# Side-chain mutations in a minibinder against an ArsR-family regulator

The site on this ArsR-family transcriptional regulator from Actinomycetota posed a mixed chemical problem: its largely helical surface placed nonpolar proline rings beside flexible, positively charged arginine and lysine side chains. An 89-residue minibinder had to accommodate both.

Target sequence: MTSTGHTDPATGSGLVDAALRAMAHPRRRAMLRVVRDGERTARELAEAAGTSPPDASRHLKILREAGLLTVRAEKTSRLYRLDPIQMAEVRAVLDEFWDDRLAALKVAAESMAAERPAQQDTA

Starting binder sequence: PIYDPEELAGALAEQYKKEVEEKLGLPVEVEFDIDYPDEDEDEEYDDSRPTPFIVTIRDSNGRTVRLLATYVWDKENGEVILLGVRRIR

Here is the predicted structure of the unmutated complex.
Amino acid sequence: MTSTGHTDPATGSGLVDAALRAMAHPRRRAMLRVVRDGERTARELAEAAGTSPPDASRHLKILREAGLLTVRAEKTSRLYRLDPIQMAEVRAVLDEFWDDRLAALKVAAESMAAERPAQQDTA
Amino acid sequence: PIYDPEELAGALAEQYKKEVEEKLGLPVEVEFDIDYPDEDEDEEYDDSRPTPFIVTIRDSNGRTVRLLATYVWDKENGEVILLGVRRIR
């Protein structure tokens, strides 16, 4: 679901909404940054987020239910990894805010900023 | 000692595995998942209070067992301490 008023019924908007909410927390973003580079245990993710293992466990459940993490068993441990497909779905939602009109406005703003230093400061 | 809730859930799943293997006389594989009832996604977690969680254990014979466990975080020693567990529907 985008703020532009367009609705794509083929998009899993409920799961993407959950992913956006899940990413709104700084500890959850810290975990996502670390797991981007490889599989991690819950303890490793707690350390990366600077929080206790019980707090991390609750955040990891939120991230899994939002589709941002998958988990696999390895003996008695569980290894978390980033789901690149769900990340791409989140990116696609954000990209809907970057239509041609927003890109054109950005270019105009950048041109205005460049014009301020157009005159050489040689005095 | 147990240092995080996933280790606790894993220990409960291992105990279940051993009990089922003893009854069946055959090897059984298990996997588990955890859930936290009544979560507010944006609320700060208070790790000073007992925490209930649900451990779901699925075995290779297609059976599912759900446990309601309560633990407390021992901040001084960095340990998760089980207070109680019971099987639920």
């Amino acid at each position: 679901m985008t703020s532009t008023g367009h609705t794509d019924p083929a998009t899993g908007s409920g799961l993407v909404d959950a992913a956006l909410r899940a990413m709104a927390h700084p500890r959850r973003r810290a975990m996502l940054r670390v797991v981007r580079d490889g599989e991690r245990t819950a303890r490793e993710l707690a350390e990366a987020a600077g929080t206790s293992p019980p707090d991390a466990s609750r955040h990891l459940k939120i991230l899994r239910e939002a589709g941002l993490l998958t988990v696999r068993a390895e003996k008695t441990s569980r290894l978390y990894r980033l789901d690149p497909i769900q990340m791409a779905e989140v990116r696609a939602v954000l990209d809907e805010f970057w239509d041609d009109r927003l890109a054109a406005l950005k270019v105009a703003a950048e041109s205005m900023a460049a014009e301020r230093p157009a005159q050489q400061d040689t005095a | 000692p147990i240092y995080d809730p996933e280790e606790l859930a894993g220990a409960l799943a291992e105990q279940y595995k051993k009990e089922v293997e003893e009854k069946l006389g055959l090897p059984v594989e298990v996997e588990f998942d955890i859930d936290y009832p009544d979560e507010d996604e944006d609320e700060e977690y208070d790790d000073s209070r007992p925490t209930p969680f649900i451990v779901t254990i699925r075995d290779s014979n297609g059976r599912t067992v759900r446990l309601l466990a309560t633990y407390v975080w021992d901040k001084e020693n960095g340990e998760v301490i089980l207070l109680g567990v019971r099987r639920i529907r």

All structures and outcomes were computed, not measured. Each variant was made from, and compared with, the best design up to that point, called the working design. All mutations were in the binder.

## 1. D33->E and D35->E

Introducing D33->E and D35->E was predicted to weaken binding. E33 kept the salt bridges to target R64 and R78. E35 no longer sat near target E65 and still touched target K61, but lost that salt bridge, a possible cause.

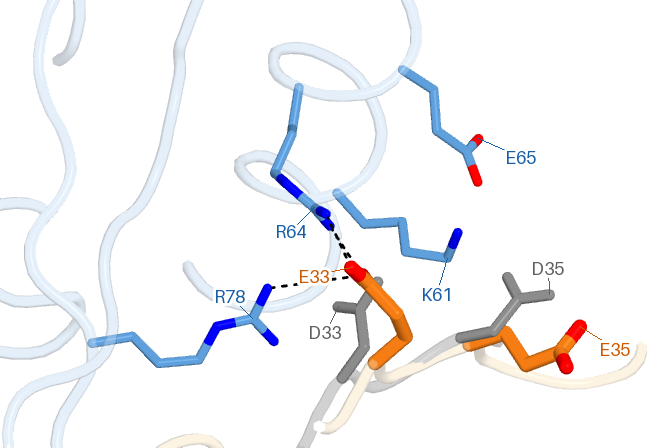
D33->E and D35->E near target K61, R64, E65 and R78, with old side chains gray, new ones orange and target residues blue. Here and below, any dashes link polar atoms that lie close in one sampled model; some don't hold up in repeat predictions, and the text doesn't count them.

## 2. P5->V and E41->R

For P5->V with E41->R, the computed verdict was a large impairment. P5 had rested against target P53, P54 and S57, while E41 had paired with target R21 and touched I62. The variant could not be placed reliably, so the cause remained unresolved.

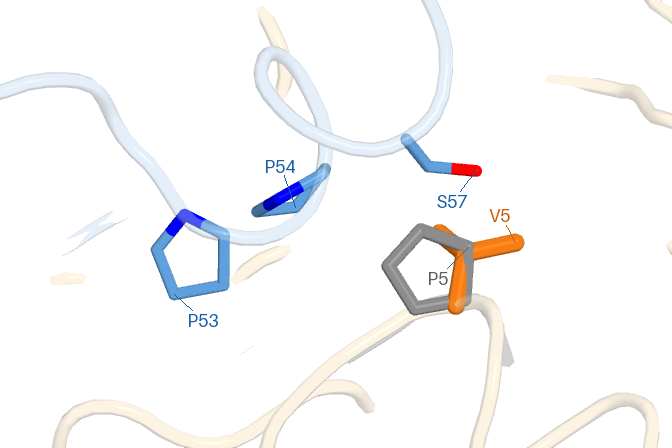
P5->V beside target P53, P54 and S57.

## 3. P5->L and E6->D

With P5->L and E6->D, the binder was expected to bind much more tightly. L5 retained target P54 and S57 but left P53. D6 left target A42 while preserving the R78 salt bridge and Y80 hydrogen bond.

Binder D4 gained contact with target A42 and R43, and binder I34 formed a backbone hydrogen bond to target K61, although binder Y36 and Y45 lost some interactions. The pair may have seated the binder better, and this variant became the working design.

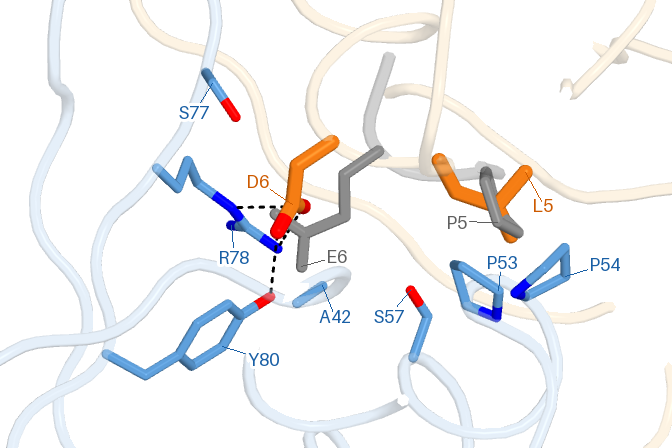
P5->L and E6->D near target P54, S57, R78 and Y80.

## 4. D35->W

D35->W left the modelled complex about as stable as before. Tryptophan removed a negative charge near target E65 and touched K61, but neither change brought an evident benefit, and D35 was retained.

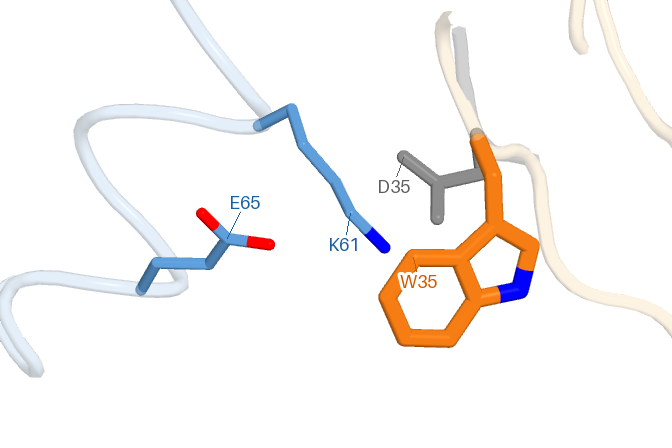
D35->W beside target K61 and E65.

## 5. D35->Y and W73->Y

The variant with D35->Y and W73->Y showed reduced predicted binding. Y35 reached target K61, and Y73 kept the tryptophan's contacts with target S52, P53 and P54. Since position 35 had tolerated an aromatic residue, the smaller ring at 73 was the likelier cause.

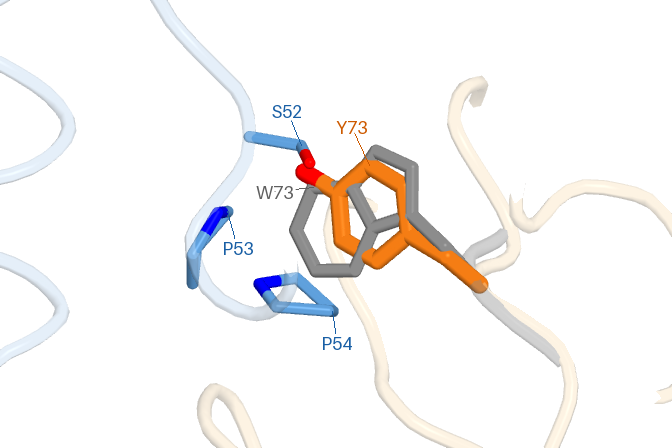
W73->Y beside target S52, P53 and P54.

## 6. D33->Q and D47->L

Against the working design, D33->Q with D47->L likely lost on predicted binding. Salt bridges from D33 to target K61, R64 and R78 gave way to a hydrogen bond with R64, and binder I34 lost its backbone bond. L47 touched target P54 as D47 had, which pointed toward the missing charge at 33.

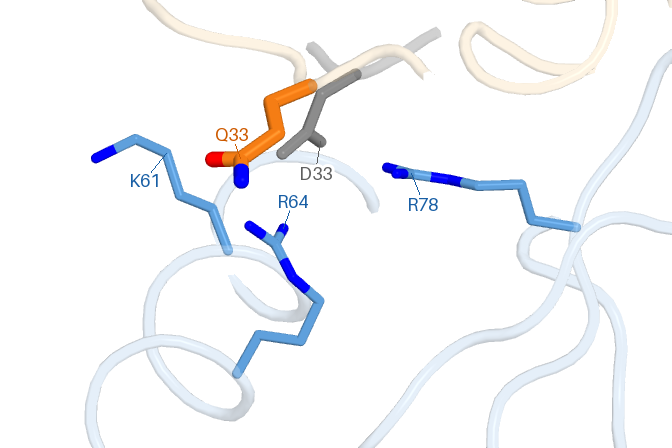
D33->Q among target K61, R64 and R78.

## 7. L5->H and D42->Y

Introducing L5->H and D42->Y was predicted to weaken binding greatly. H5 kept target S57 but lost P54, while Y42 gave up a salt bridge to target R28 and found no lasting partner. The binder also shifted, separating its Y36 from target R58. Either mutation could have been responsible.

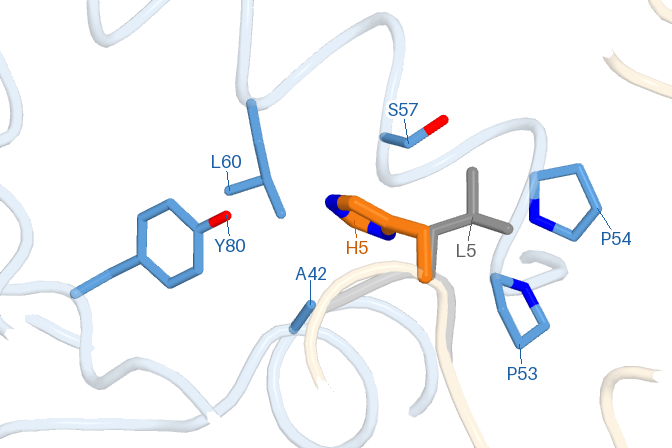
L5->H near target P53, P54, S57 and L60.

## 8. I34->Q

For I34->Q, the computed verdict was impairment. A hydrogen bond to target R78 replaced the backbone bond to K61. Binder Y36 lost its bonds to the target backbone, and binder D42 its salt bridge to target R28, suggesting that the new interaction disturbed the wider fit.

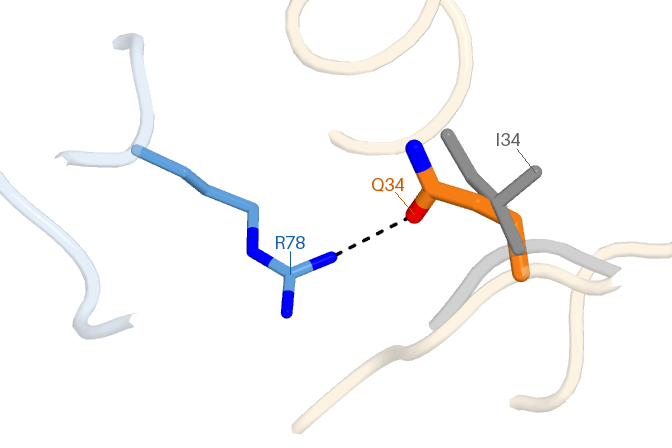
I34->Q beside target R78.

## 9. D6->P and I34->P

With D6->P and I34->P, the binder was expected to bind far less tightly, and no dependable complex emerged. D6 had engaged target R78 and Y80, and I34 had bonded to target K61. Proline lacks both a charge and a backbone NH, and may have distorted the binder's helix, its strand or both.

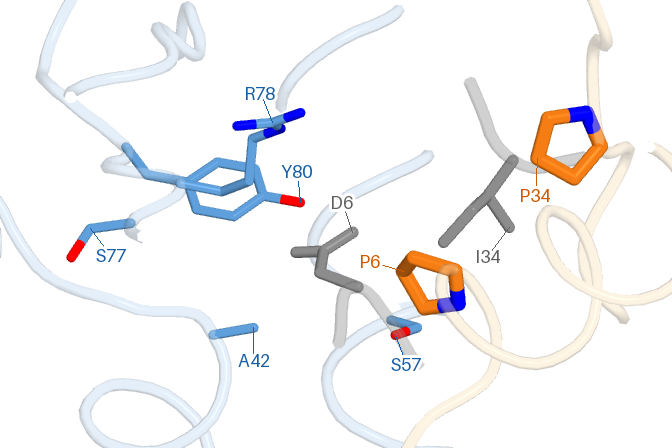
D6->P and I34->P with target S57, R78 and Y80.

## 10. F32->A

F32->A strongly destabilized the modelled complex. The phenyl ring had lain against target S77 and R78, whereas alanine offered only a backbone hydrogen bond to R78. Binder Y36 and D42 also lost polar interactions, so the ring probably helped position the adjoining strand and loop.

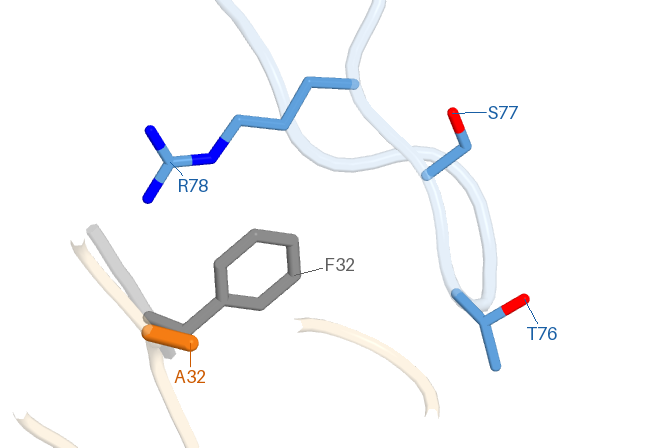
F32->A beside target T76, S77 and R78.

## 11. D6->G and P52->I

The variant with D6->G and P52->I showed sharply reduced predicted binding, and its placement was uncertain. Binder P52 had only grazed target R58, whereas glycine removed the carboxylate serving target R78 and Y80. That loss was a plausible cause, though either mutation might have altered the fold.

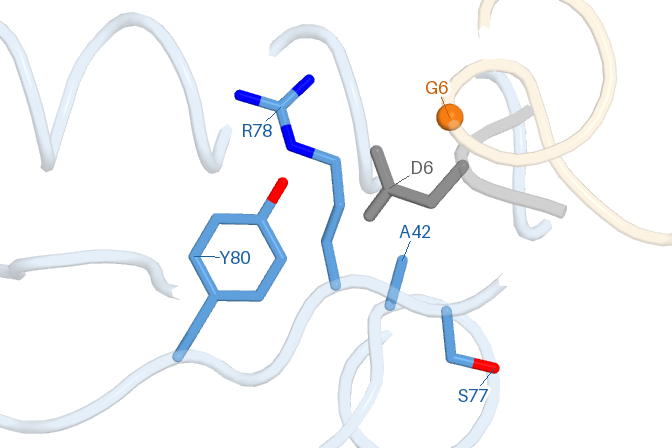
D6->G near target A42, S77, R78 and Y80.

## 12. F32->Y and Y45->E

Against the working design, F32->Y with Y45->E likely lost heavily on predicted binding. Y32 kept target R78 but lost S77, and E45 still touched target R58. New polar bonds from binder D47 and Y71 to R58 evidently did not compensate, and the contacts did not clearly explain so large a decline.

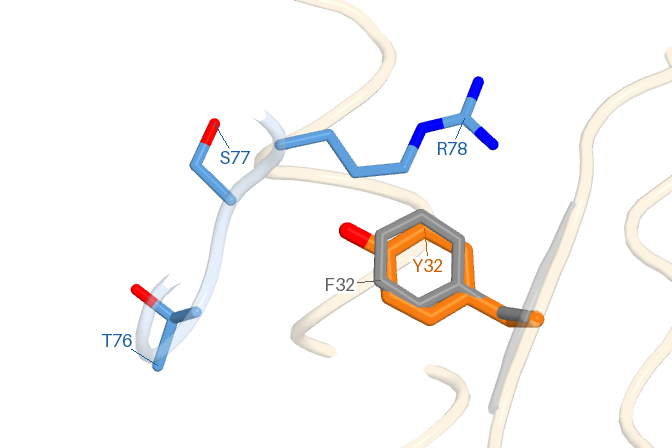
F32->Y beside target T76, S77 and R78.

## 13. D47->M and W73->V

Introducing D47->M and W73->V was predicted to weaken binding severely, leaving no well-defined binding arrangement. D47 had touched target P54, and W73 had covered target S52, P53 and P54. Valine was probably too small to replace the indole, although its effect was not isolated.

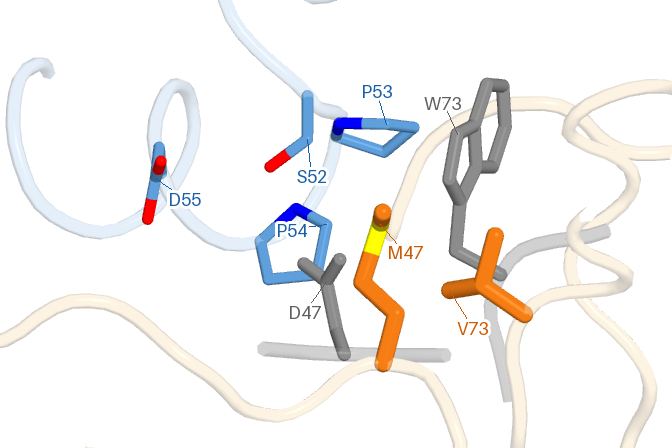
D47->M and W73->V near target S52, P53, P54 and D55.

## 14. D6->E

For D6->E, the computed verdict was a large impairment. D6 had bonded to target R78 and Y80, but with glutamate the binder had no trustworthy position. Glutamate had made those bonds alongside binder P5 in the starting design, so its extra methylene appeared to be a particular problem in combination with L5.

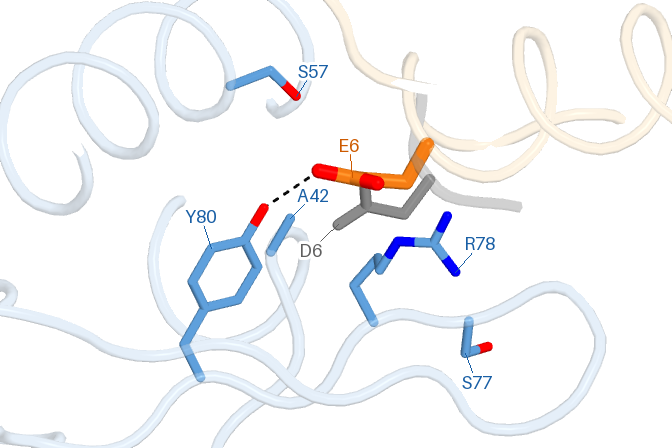
D6->E near target A42, S57, R78 and Y80.

## 15. Y36->F

With Y36->F, the binder was expected to bind more tightly. The ring stayed against target S57, R58 and K61, while hydrogen bonds to the backbone of S57 and R58 disappeared. Those bonds may not have repaid the cost of stripping water from the hydroxyl. This variant became the working design.

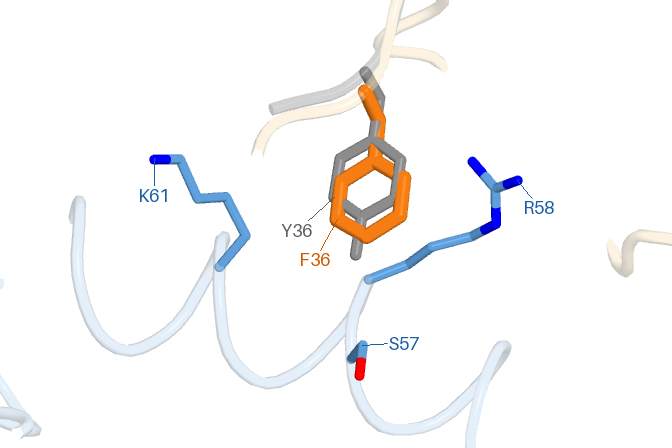
Y36->F beside target S57, R58 and K61.

## 16. L5->V

L5->V greatly destabilized the modelled complex. Valine kept target P54 but lost S57, and binder F36 parted from target K61. The shorter, beta-branched side chain apparently could not fill the space as leucine had.

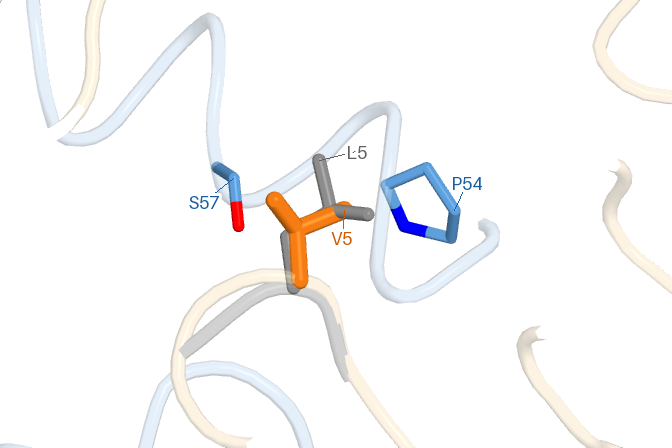
L5->V beside target P54 and S57.

## 17. L5->Y

The L5->Y variant showed much lower predicted binding. Tyrosine still met target P54 and S57. Binder D4 lost its packing against target R43, while binder D35 and E39 gained interactions with target K61 and R58, respectively. These exchanges did not explain the decline, though the ring may have been too bulky.

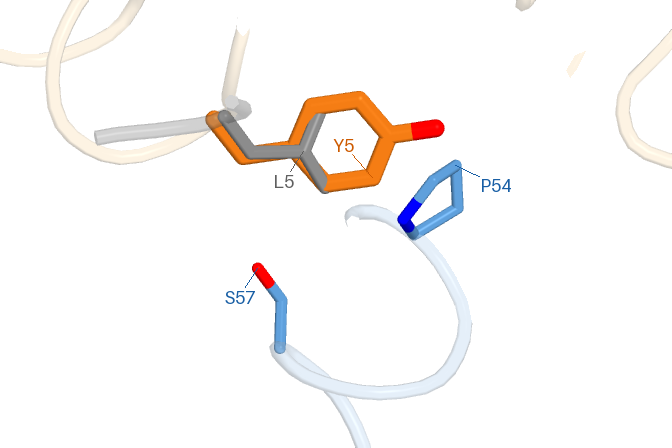
L5->Y beside target P54 and S57.

## 18. V80->M

Against the working design, V80->M likely tied on predicted binding. Methionine settled against target P54, which valine had only brushed, and binder D42 reached target H25. The added contact seemed peripheral, and the mutation was not carried forward.

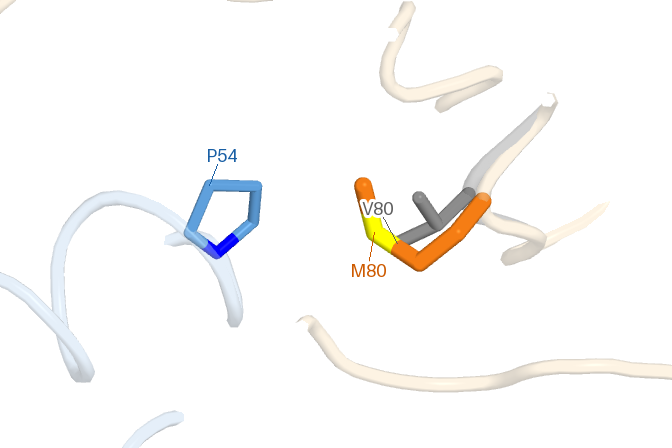
V80->M beside target P54.

## 19. D4->P and Y45->M

Introducing D4->P and Y45->M was predicted to weaken binding greatly. P4 kept target A42 and R43 and added P53, but lost the hydrogen bond to the R43 backbone. Binder Y3 also left target R43, while M45 preserved contact with target R58. The losses at R43 may have outweighed gains by binder I2, L5 and D6, but removal of the Y45 ring could also have mattered.

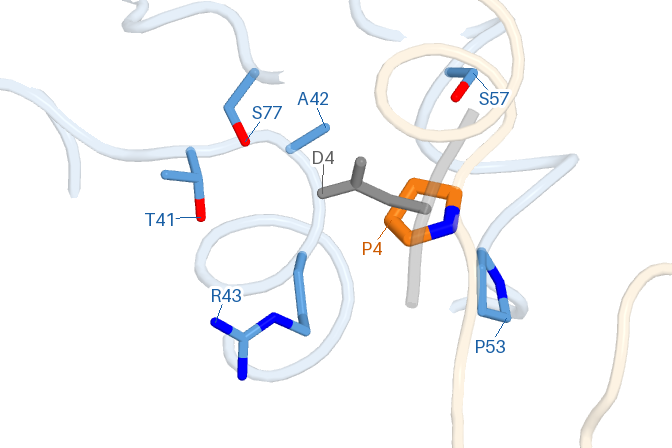
D4->P near target A42, R43 and P53.

## The final design

The best design overall was variant 15, carrying P5->L, E6->D and Y36->F. It was predicted to bind far better than the starting design, and its interface was modelled with confidence.

Final binder sequence: PIYDLDELAGALAEQYKKEVEEKLGLPVEVEFDIDFPDEDEDEEYDDSRPTPFIVTIRDSNGRTVRLLATYVWDKENGEVILLGVRRIR

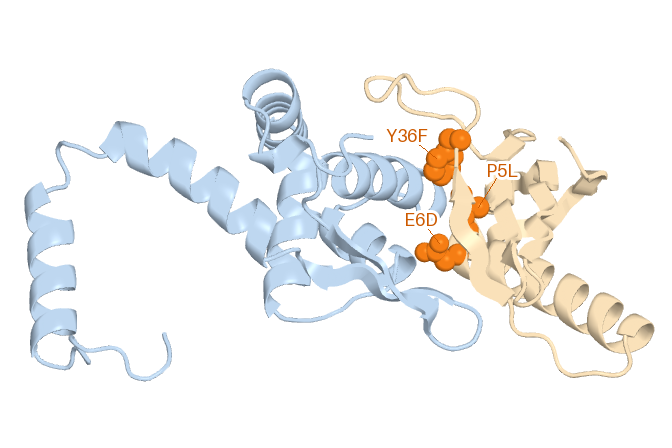
The final complex, with the target pale blue, the binder pale orange and the side chains changed from the start as orange spheres.

## What this target wants from a binder

The predictions favored closely sized side chains in the binder's first helix: leucine at 5 against target P54 and S57, together with aspartate at 6 for target R78 and Y80. They also favored phenylalanine at 32 against target S77 and R78, phenylalanine at 36 against target S57, R58 and K61, and isoleucine at 34, whose backbone bonded to target K61. Support for binder W73 over the target prolines, D33 beside target R64 and R78, and D4 at target R43 was less direct, coming only from paired mutations.

The predictions argued against valine or tyrosine at binder position 5, a longer acid at 6, removal of the ring at 32, glutamine at 34 and a hydroxyl at 36. Variants that introduced proline or glycine at the interface also fared poorly, always with two mutations at once. Extra bulk at 35 or 80 brought no clear gain, suggesting that fit at the established contacts mattered more than adding new ones.